Engineer: Which surface does this nanobody cover on its target, ribosomal RNA large subunit methyltransferase H from Granulosicoccus sp.?

Target: MQVGIYAIGRKMPGWVNHACDDYTRRLPRRWQTTVREFTQARGDNSQTILSREADALLAAIPEKAHVVMLDSSGSQWSTEELASQLNRWQQLGRNLIFLVGGAEGLHVRCGEQANEIWSLSRLTFPHPLARVILLEQLYRAQSLNDNHPYHRG

Starting nanobody: QVQLVESGGGVVQTGDSLMLSCTVSGHTEGPRFLGWFRQTPRKQREFVAAIMGMIGIEIYGNSVKGRFTVSRDNAKNMVYLRMNSLKPEDTAVYFCAVLIPLSNRKKVGPIEFYWGQGTQVTVSS

Modelled complex:
Amino acid sequence: MQVGIYAIGRKMPGWVNHACDDYTRRLPRRWQTTVREFTQARGDNSQTILSREADALLAAIPEKAHVVMLDSSGSQWSTEELASQLNRWQQLGRNLIFLVGGAEGLHVRCGEQANEIWSLSRLTFPHPLARVILLEQLYRAQSLNDNHPYHRG
Amino acid sequence: QVQLVESGGGVVQTGDSLMLSCTVSGHTEGPRFLGWFRQTPRKQREFVAAIMGMIGIEIYGNSVKGRFTVSRDNAKNMVYLRMNSLKPEDTAVYFCAVLIPLSNRKKVGPIEFYWGQGTQVTVSS
Repeated sequence: MQVGIYAIGRKMPGWVNHACDDYTRRLPRRWQTTVREFTQARGDNSQTILSREADALLAAIPEKAHVVMLDSSGSQWSTEELASQLNRWQQLGRNLIFLVGGAEGLHVRCGEQANEIWSLSRLTFPHPLARVILLEQLYRAQSLNDNHPYHRG
Repeated sequence: QVQLVESGGGVVQTGDSLMLSCTVSGHTEGPRFLGWFRQTPRKQREFVAAIMGMIGIEIYGNSVKGRFTVSRDNAKNMVYLRMNSLKPEDTAVYFCAVLIPLSNRKKVGPIEFYWGQGTQVTVSS
């Protein structure tokens, strides 16, 4: 299983890149986890912006990938539930792609293509944190599956 | 309920130091993110510094790297921001922020992100 994080927003602050790099190095090497950045689209209104972003994201998804959309409307998972999902996803033998929107979220077409919709938090937080939190949560969940002390706490 | 209480704000001079603190209560497991943001009236909330996960990865915004230090005391459920070499552009409302599991009476739930109410820091010329 190879893991891709497709995130709207380029030229992130150095602290975002540092944190993402740190957690990526801690994930299983066989995942070859990458963060792929997509340009925030411009447009006259939110729907035009989101639709253009969806075009770029969906065109980049590998054939037969397993797609997880990050959205506040999605299911909330505990660490144990996420660890169970990770085990199931690894058994599928497909590329695992996470879609991470910008400040305005993701177009409904992204949800239509997604196999799961996951909410990191019901509460609003700064959107640059989404990719960092995603990577930390993946590391914590995988640590639970490996019975590593990190998952404690 | 998770509650965040900031303290330590005030008025200081350029070049001074100040320490902010934040107490985090109402949880049963440690925070996944423990950090500081700041906001001026005309700008979006800017990331300042944070500690990520139990490993304690320290993360700093470019504008404060080398001048500010984030730290925590897990026994007291506190996070600190030591601010050195303060400049007028550091004037802002500083917010504590945490990403922490939502607890209930029977089990630990999914994570949630919480903000404090903020504390004012004013740096005079």

Analyst: It covers helices bearing the target's Trp15, Tyr23, Leu129 and Ile133, plus loops around its Gln76 and Phe125. Numbering runs sequentially along each chain, without an antibody scheme. All structures, and all verdicts on whether binding rises, falls or holds, are computed rather than measured.

Engineer: Is predicted binding preserved, improved or reduced following E112K+F113R+Y114L?

Analyst: Greatly reduced. In the binder's CDR3, Phe113 rests against target Phe125, Pro126 and Leu129, and Tyr114 against target Leu123, while binder Glu112 makes little contact. Arginine probably suits that nonpolar patch poorly, but the variant cannot be placed reliably and no edit is isolated.

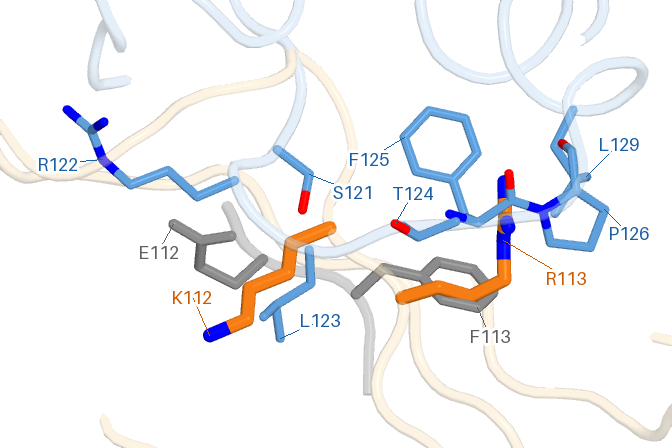
F113R and E112K overlaid on the earlier pose near target Arg122, Phe125 and Leu129, with old side chains gray, new ones orange and target residues blue. The close-ups each come from a single predicted structure, whose polar contacts are dashed; the text follows the consensus of the predictions, so the two can differ.

Engineer: Does F33G+I55L+G109T outperform the starting design in predicted binding?

Analyst: No, it falls far short. Originally, binder Phe33 meets target Leu129, binder Ile55 meets target Arg26, Tyr139 and Tyr150, and binder Gly109 grazes target Ser78. Removing the aromatic ring may leave a cavity, though without a dependable model the cause stays open.

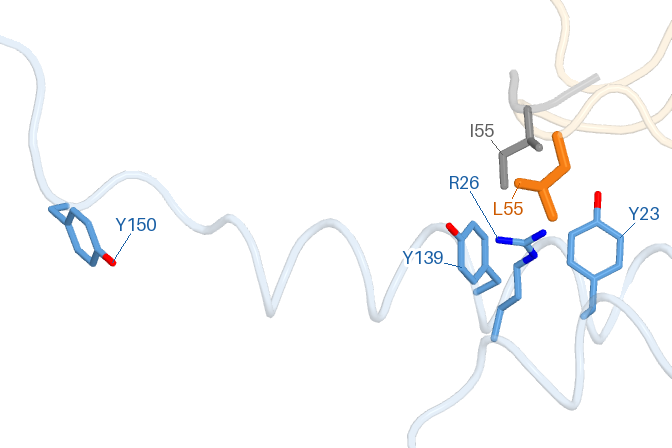
I55L beside target Tyr23, Arg26, Tyr139 and Tyr150.

Engineer: What is the expected affinity change for P110L+E112S?

Analyst: None to speak of. Leucine extends binder position 110 from target Gln76 to Trp77, and binder position 112 stays peripheral. Neither this nor new contacts elsewhere brings a clear benefit, so the starting design remains the current lead.

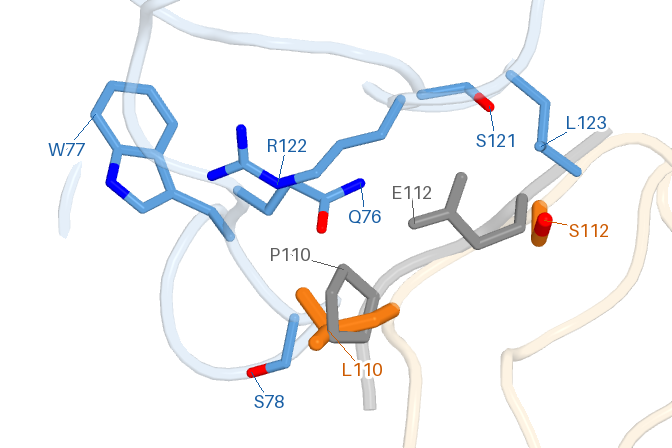
P110L+E112S near target Gln76, Trp77, Ser121 and Leu123.

Engineer: Does V108R+P110L sacrifice predicted binding strength?

Analyst: No, it improves, and this becomes the current lead. Binder Val108 only brushes target Ser78, whereas Arg108 forms a hydrogen bond with target Thr79, backbone to backbone. Binder Leu110 spreads from target Gln76 onto Trp77 and Ser78. The previous variant hints that V108R matters, although E112S clouds that comparison.

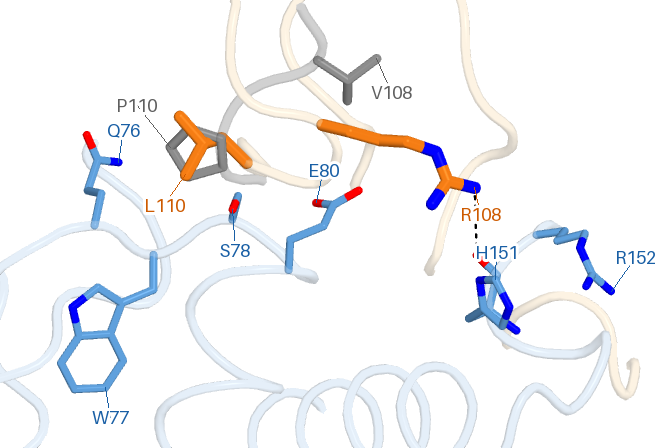
V108R+P110L near target Gln76, Trp77, Ser78 and Glu80.

Engineer: Following I57N+L110M, is modelled binding preserved, improved or reduced?

Analyst: Reduced. Binder position 57 trades packing against target Asp22 and Tyr23 for a hydrogen bond to that aspartate. Binder Met110 keeps target Gln76 but loses Trp77 and Ser78. Either loss of packing could be responsible.

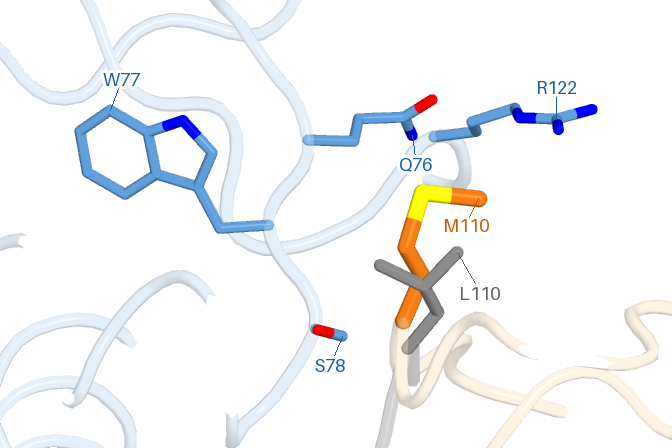
L110M beside target Gln76, Trp77, Ser78 and Arg122.

Engineer: Is it correct that I57K is predicted to outperform the current lead?

Analyst: No, it underperforms. Lysine still lies against target Asp22 but leaves Tyr23, and binder Ile59 loses target His18. Despite the opposite charge nearby, this site appears to prefer a hydrophobic side chain.

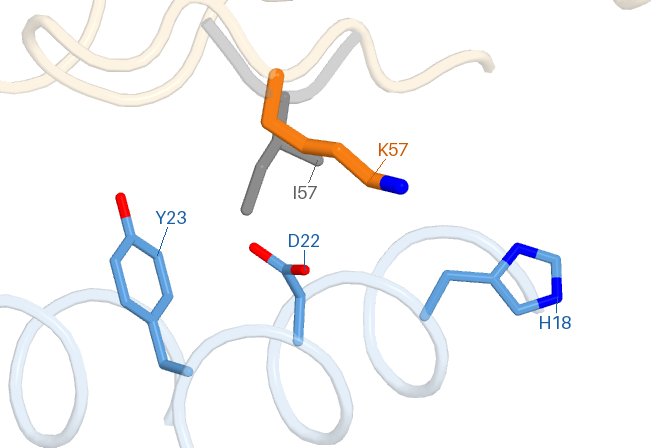
I57K beside target His18, Asp22 and Tyr23.

Engineer: What affinity change is expected for I57A+G109N?

Analyst: A large decrease. Binder Ala57 scarcely reaches target Asp22, giving up isoleucine's packing. Binder Asn109, like the glycine before it, only skims target Ser78 and Thr79. Alanine may be too small, or the loop may need glycine's flexibility.

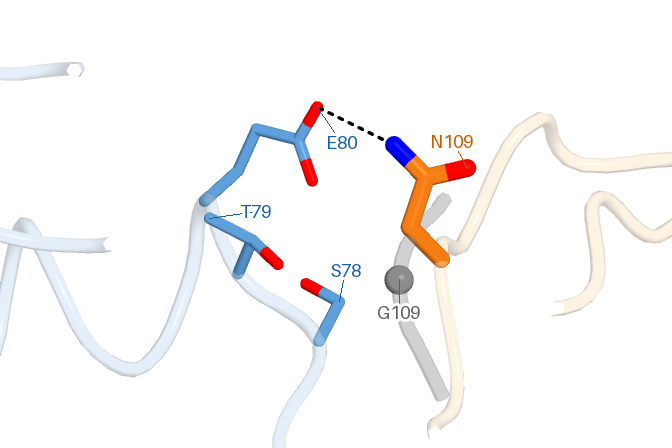
G109N near target Ser78, Thr79 and Glu80.

Engineer: Does L99R+G109T cost binding strength in the prediction?

Analyst: Yes, a great deal. In the current lead, binder Leu99 sits against target Ile133, where burying a charge would probably be costly. No trustworthy pose emerges, however, and the loss of binder Gly109 is again a suspect.

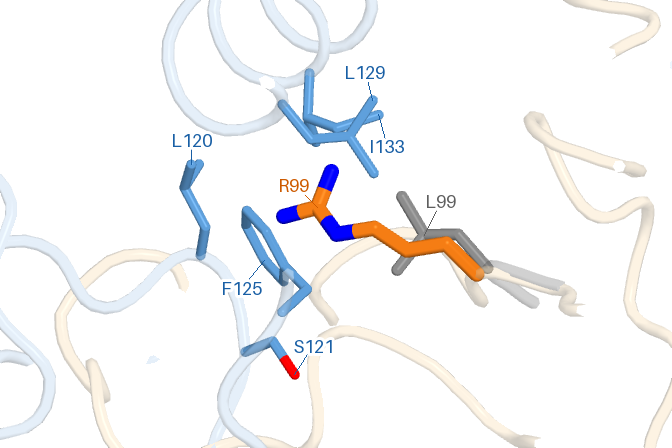
L99R overlaid on the earlier pose near target Phe125, Leu129 and Ile133.

Engineer: Does I59N preserve, improve or reduce computed binding?

Analyst: It reduces it. Binder Ile59 covers target Trp15, His18 and Ala19, whereas asparagine retains only the tryptophan. A polar amide is probably a poorer partner for that broad ring.

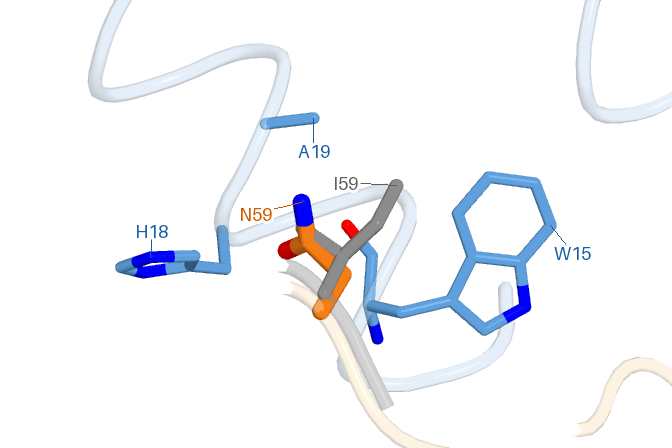
I59N beside target Trp15, His18 and Ala19.

Engineer: Is M54S expected to bind better than the current lead?

Analyst: Yes, and the edit is carried forward. Binder Met54 contacts target Tyr150 and Gly153, while serine keeps only the tyrosine. The contacts alone do not explain the gain, though a small polar residue may fit more easily beside the target's tail.

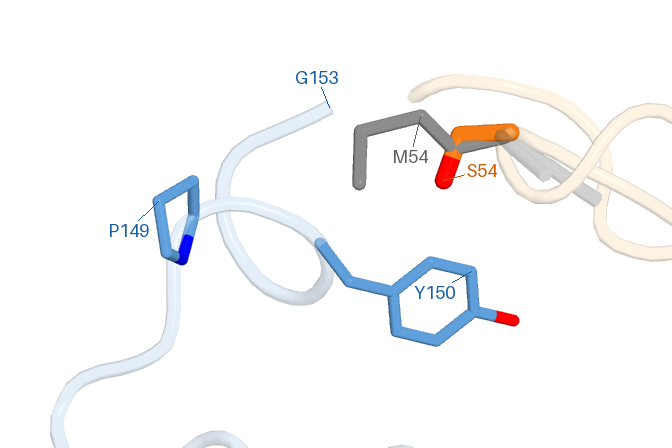
M54S near target Pro149, Tyr150 and Gly153.

Engineer: How is affinity expected to change with G30N+M52L+I111N?

Analyst: It drops sharply. Binder position 30 stays marginal, and Leu52 keeps methionine's contacts with target Tyr23 and Val132. Binder position 111 exchanges packing against target Gln137 for hydrogen bonds with Leu120 and Ser121, while binder Lys107 loses its salt bridge to target Glu81. The new bonds may not repay burying an amide, but any of the edits could contribute.

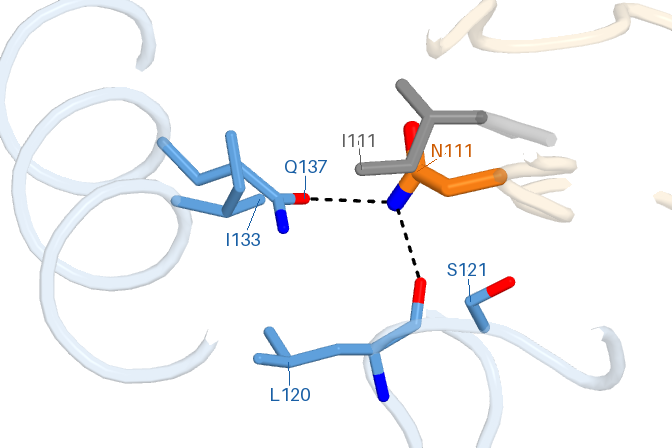
I111N among target Leu120, Ser121, Ile133 and Gln137.

Engineer: Does I59M+L99I sacrifice modelled binding strength?

Analyst: No, it improves, and both edits join the current lead. Binder Ile99 keeps target Ile133 and adds Phe125, possibly filling that hydrophobic patch better. Binder Met59 retains only target Trp15, as asparagine does, but stays nonpolar. Backbone hydrogen bonds also appear elsewhere, and neither edit can take sole credit.

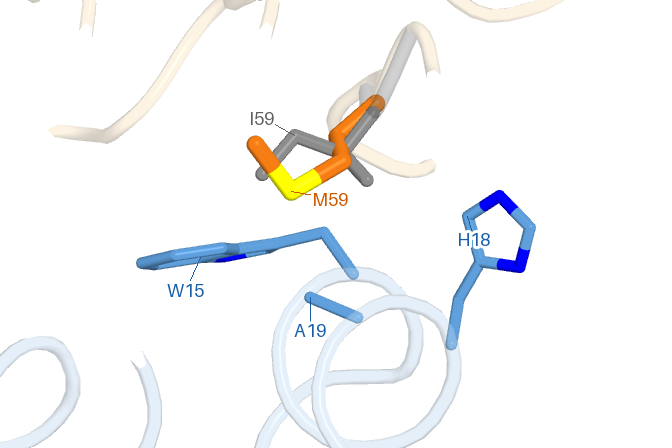
I59M beside target Trp15, His18 and Ala19.

Engineer: Is predicted binding preserved, improved or reduced with I57L+I111L+F113M?

Analyst: Improved, so all three are kept. Binder Leu57 adds target Ala19 to the His18 and Asp22 that isoleucine now contacts. Binder Leu111 keeps target Gln137 while gaining Phe125 and a bond between its own backbone and that of target Leu120. Binder Met113 reaches target Leu129 as well as Phe125 and Pro126. Together, these edits seem to refine shape while preserving hydrophobic character.

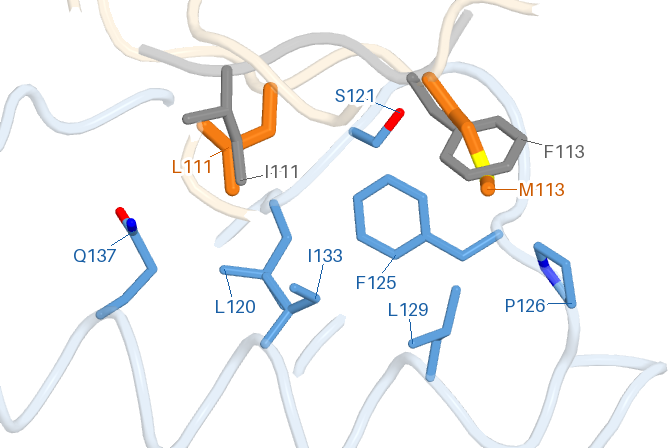
I111L and F113M among target Leu120, Phe125, Pro126, Leu129 and Gln137.

Engineer: Does E58Q+K106S outperform the current lead in computed binding?

Analyst: No, it is on par, and neither edit is kept. Before and after, binder position 58 only grazes target His18, and binder position 106 target Gln76, so these charges probably matter little.

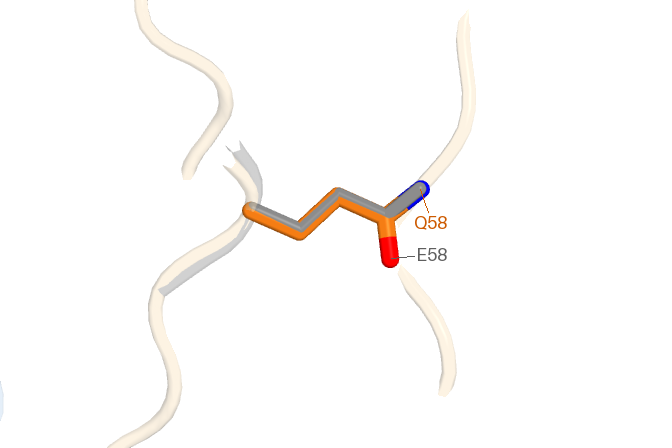
E58Q, with no target residue close enough to be drawn.

Engineer: What is the expected affinity change for I55V+I99N?

Analyst: A large decrease. Binder Val55 keeps isoleucine's contacts with target Tyr23, Arg26 and Tyr139. Binder Asn99 nearly loses touch with target Phe125 and Ile133, and binder Met113 loses target Pro126. That points toward I99N without isolating it.

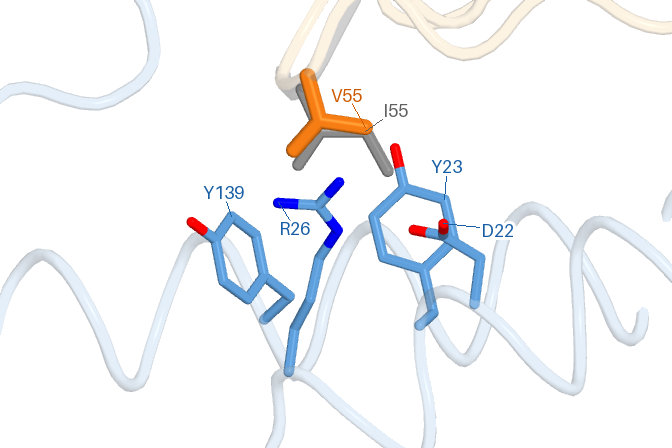
I55V beside target Asp22, Tyr23, Arg26 and Tyr139.

Engineer: Which design is best overall?

Analyst: The one carrying M54S+I57L+I59M+L99I+V108R+P110L+I111L+F113M. It is predicted to bind far better than the start, with a confidently modelled interface.

Final nanobody: QVQLVESGGGVVQTGDSLMLSCTVSGHTEGPRFLGWFRQTPRKQREFVAAIMGSIGLEMYGNSVKGRFTVSRDNAKNMVYLRMNSLKPEDTAVYFCAVIIPLSNRKKRGLLEMYWGQGTQVTVSS

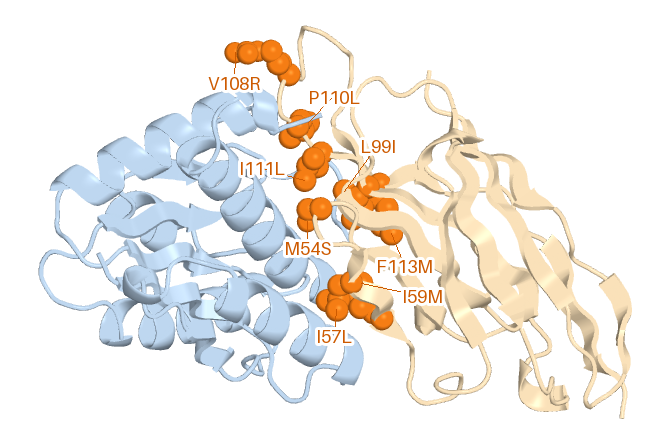
The final complex, with the target pale blue, the binder pale orange and side chains that differ from the start as orange spheres.

Engineer: What does this target want from a binder?

Analyst: The predictions favor well-fitted hydrophobic side chains on two patches. Binder Ile99, Leu111 and Met113, with Phe33, cover the patch formed by target Phe125, Pro126, Leu129 and Ile133. Binder Phe47, Met52, Ile55, Leu57 and Met59 line the target helix from Trp15 to Arg26.

They also favor a small polar residue at binder position 54, where serine hydrogen-bonds to target Tyr23 and Glu136 in the final model. In CDR3, binder Arg108 forms a salt bridge with target Glu81, binder Leu110 lies across the target loops at Gln76 and Ser121, and the backbone of binder Leu111 bonds with target Leu120 and Ser121.

They disfavor lysine at binder position 57 and asparagine at 59. With less certainty, because those edits come in combination, they also argue against polar or charged residues at 99, 111 and 113, shrinking 33 or 57, and replacing Gly109.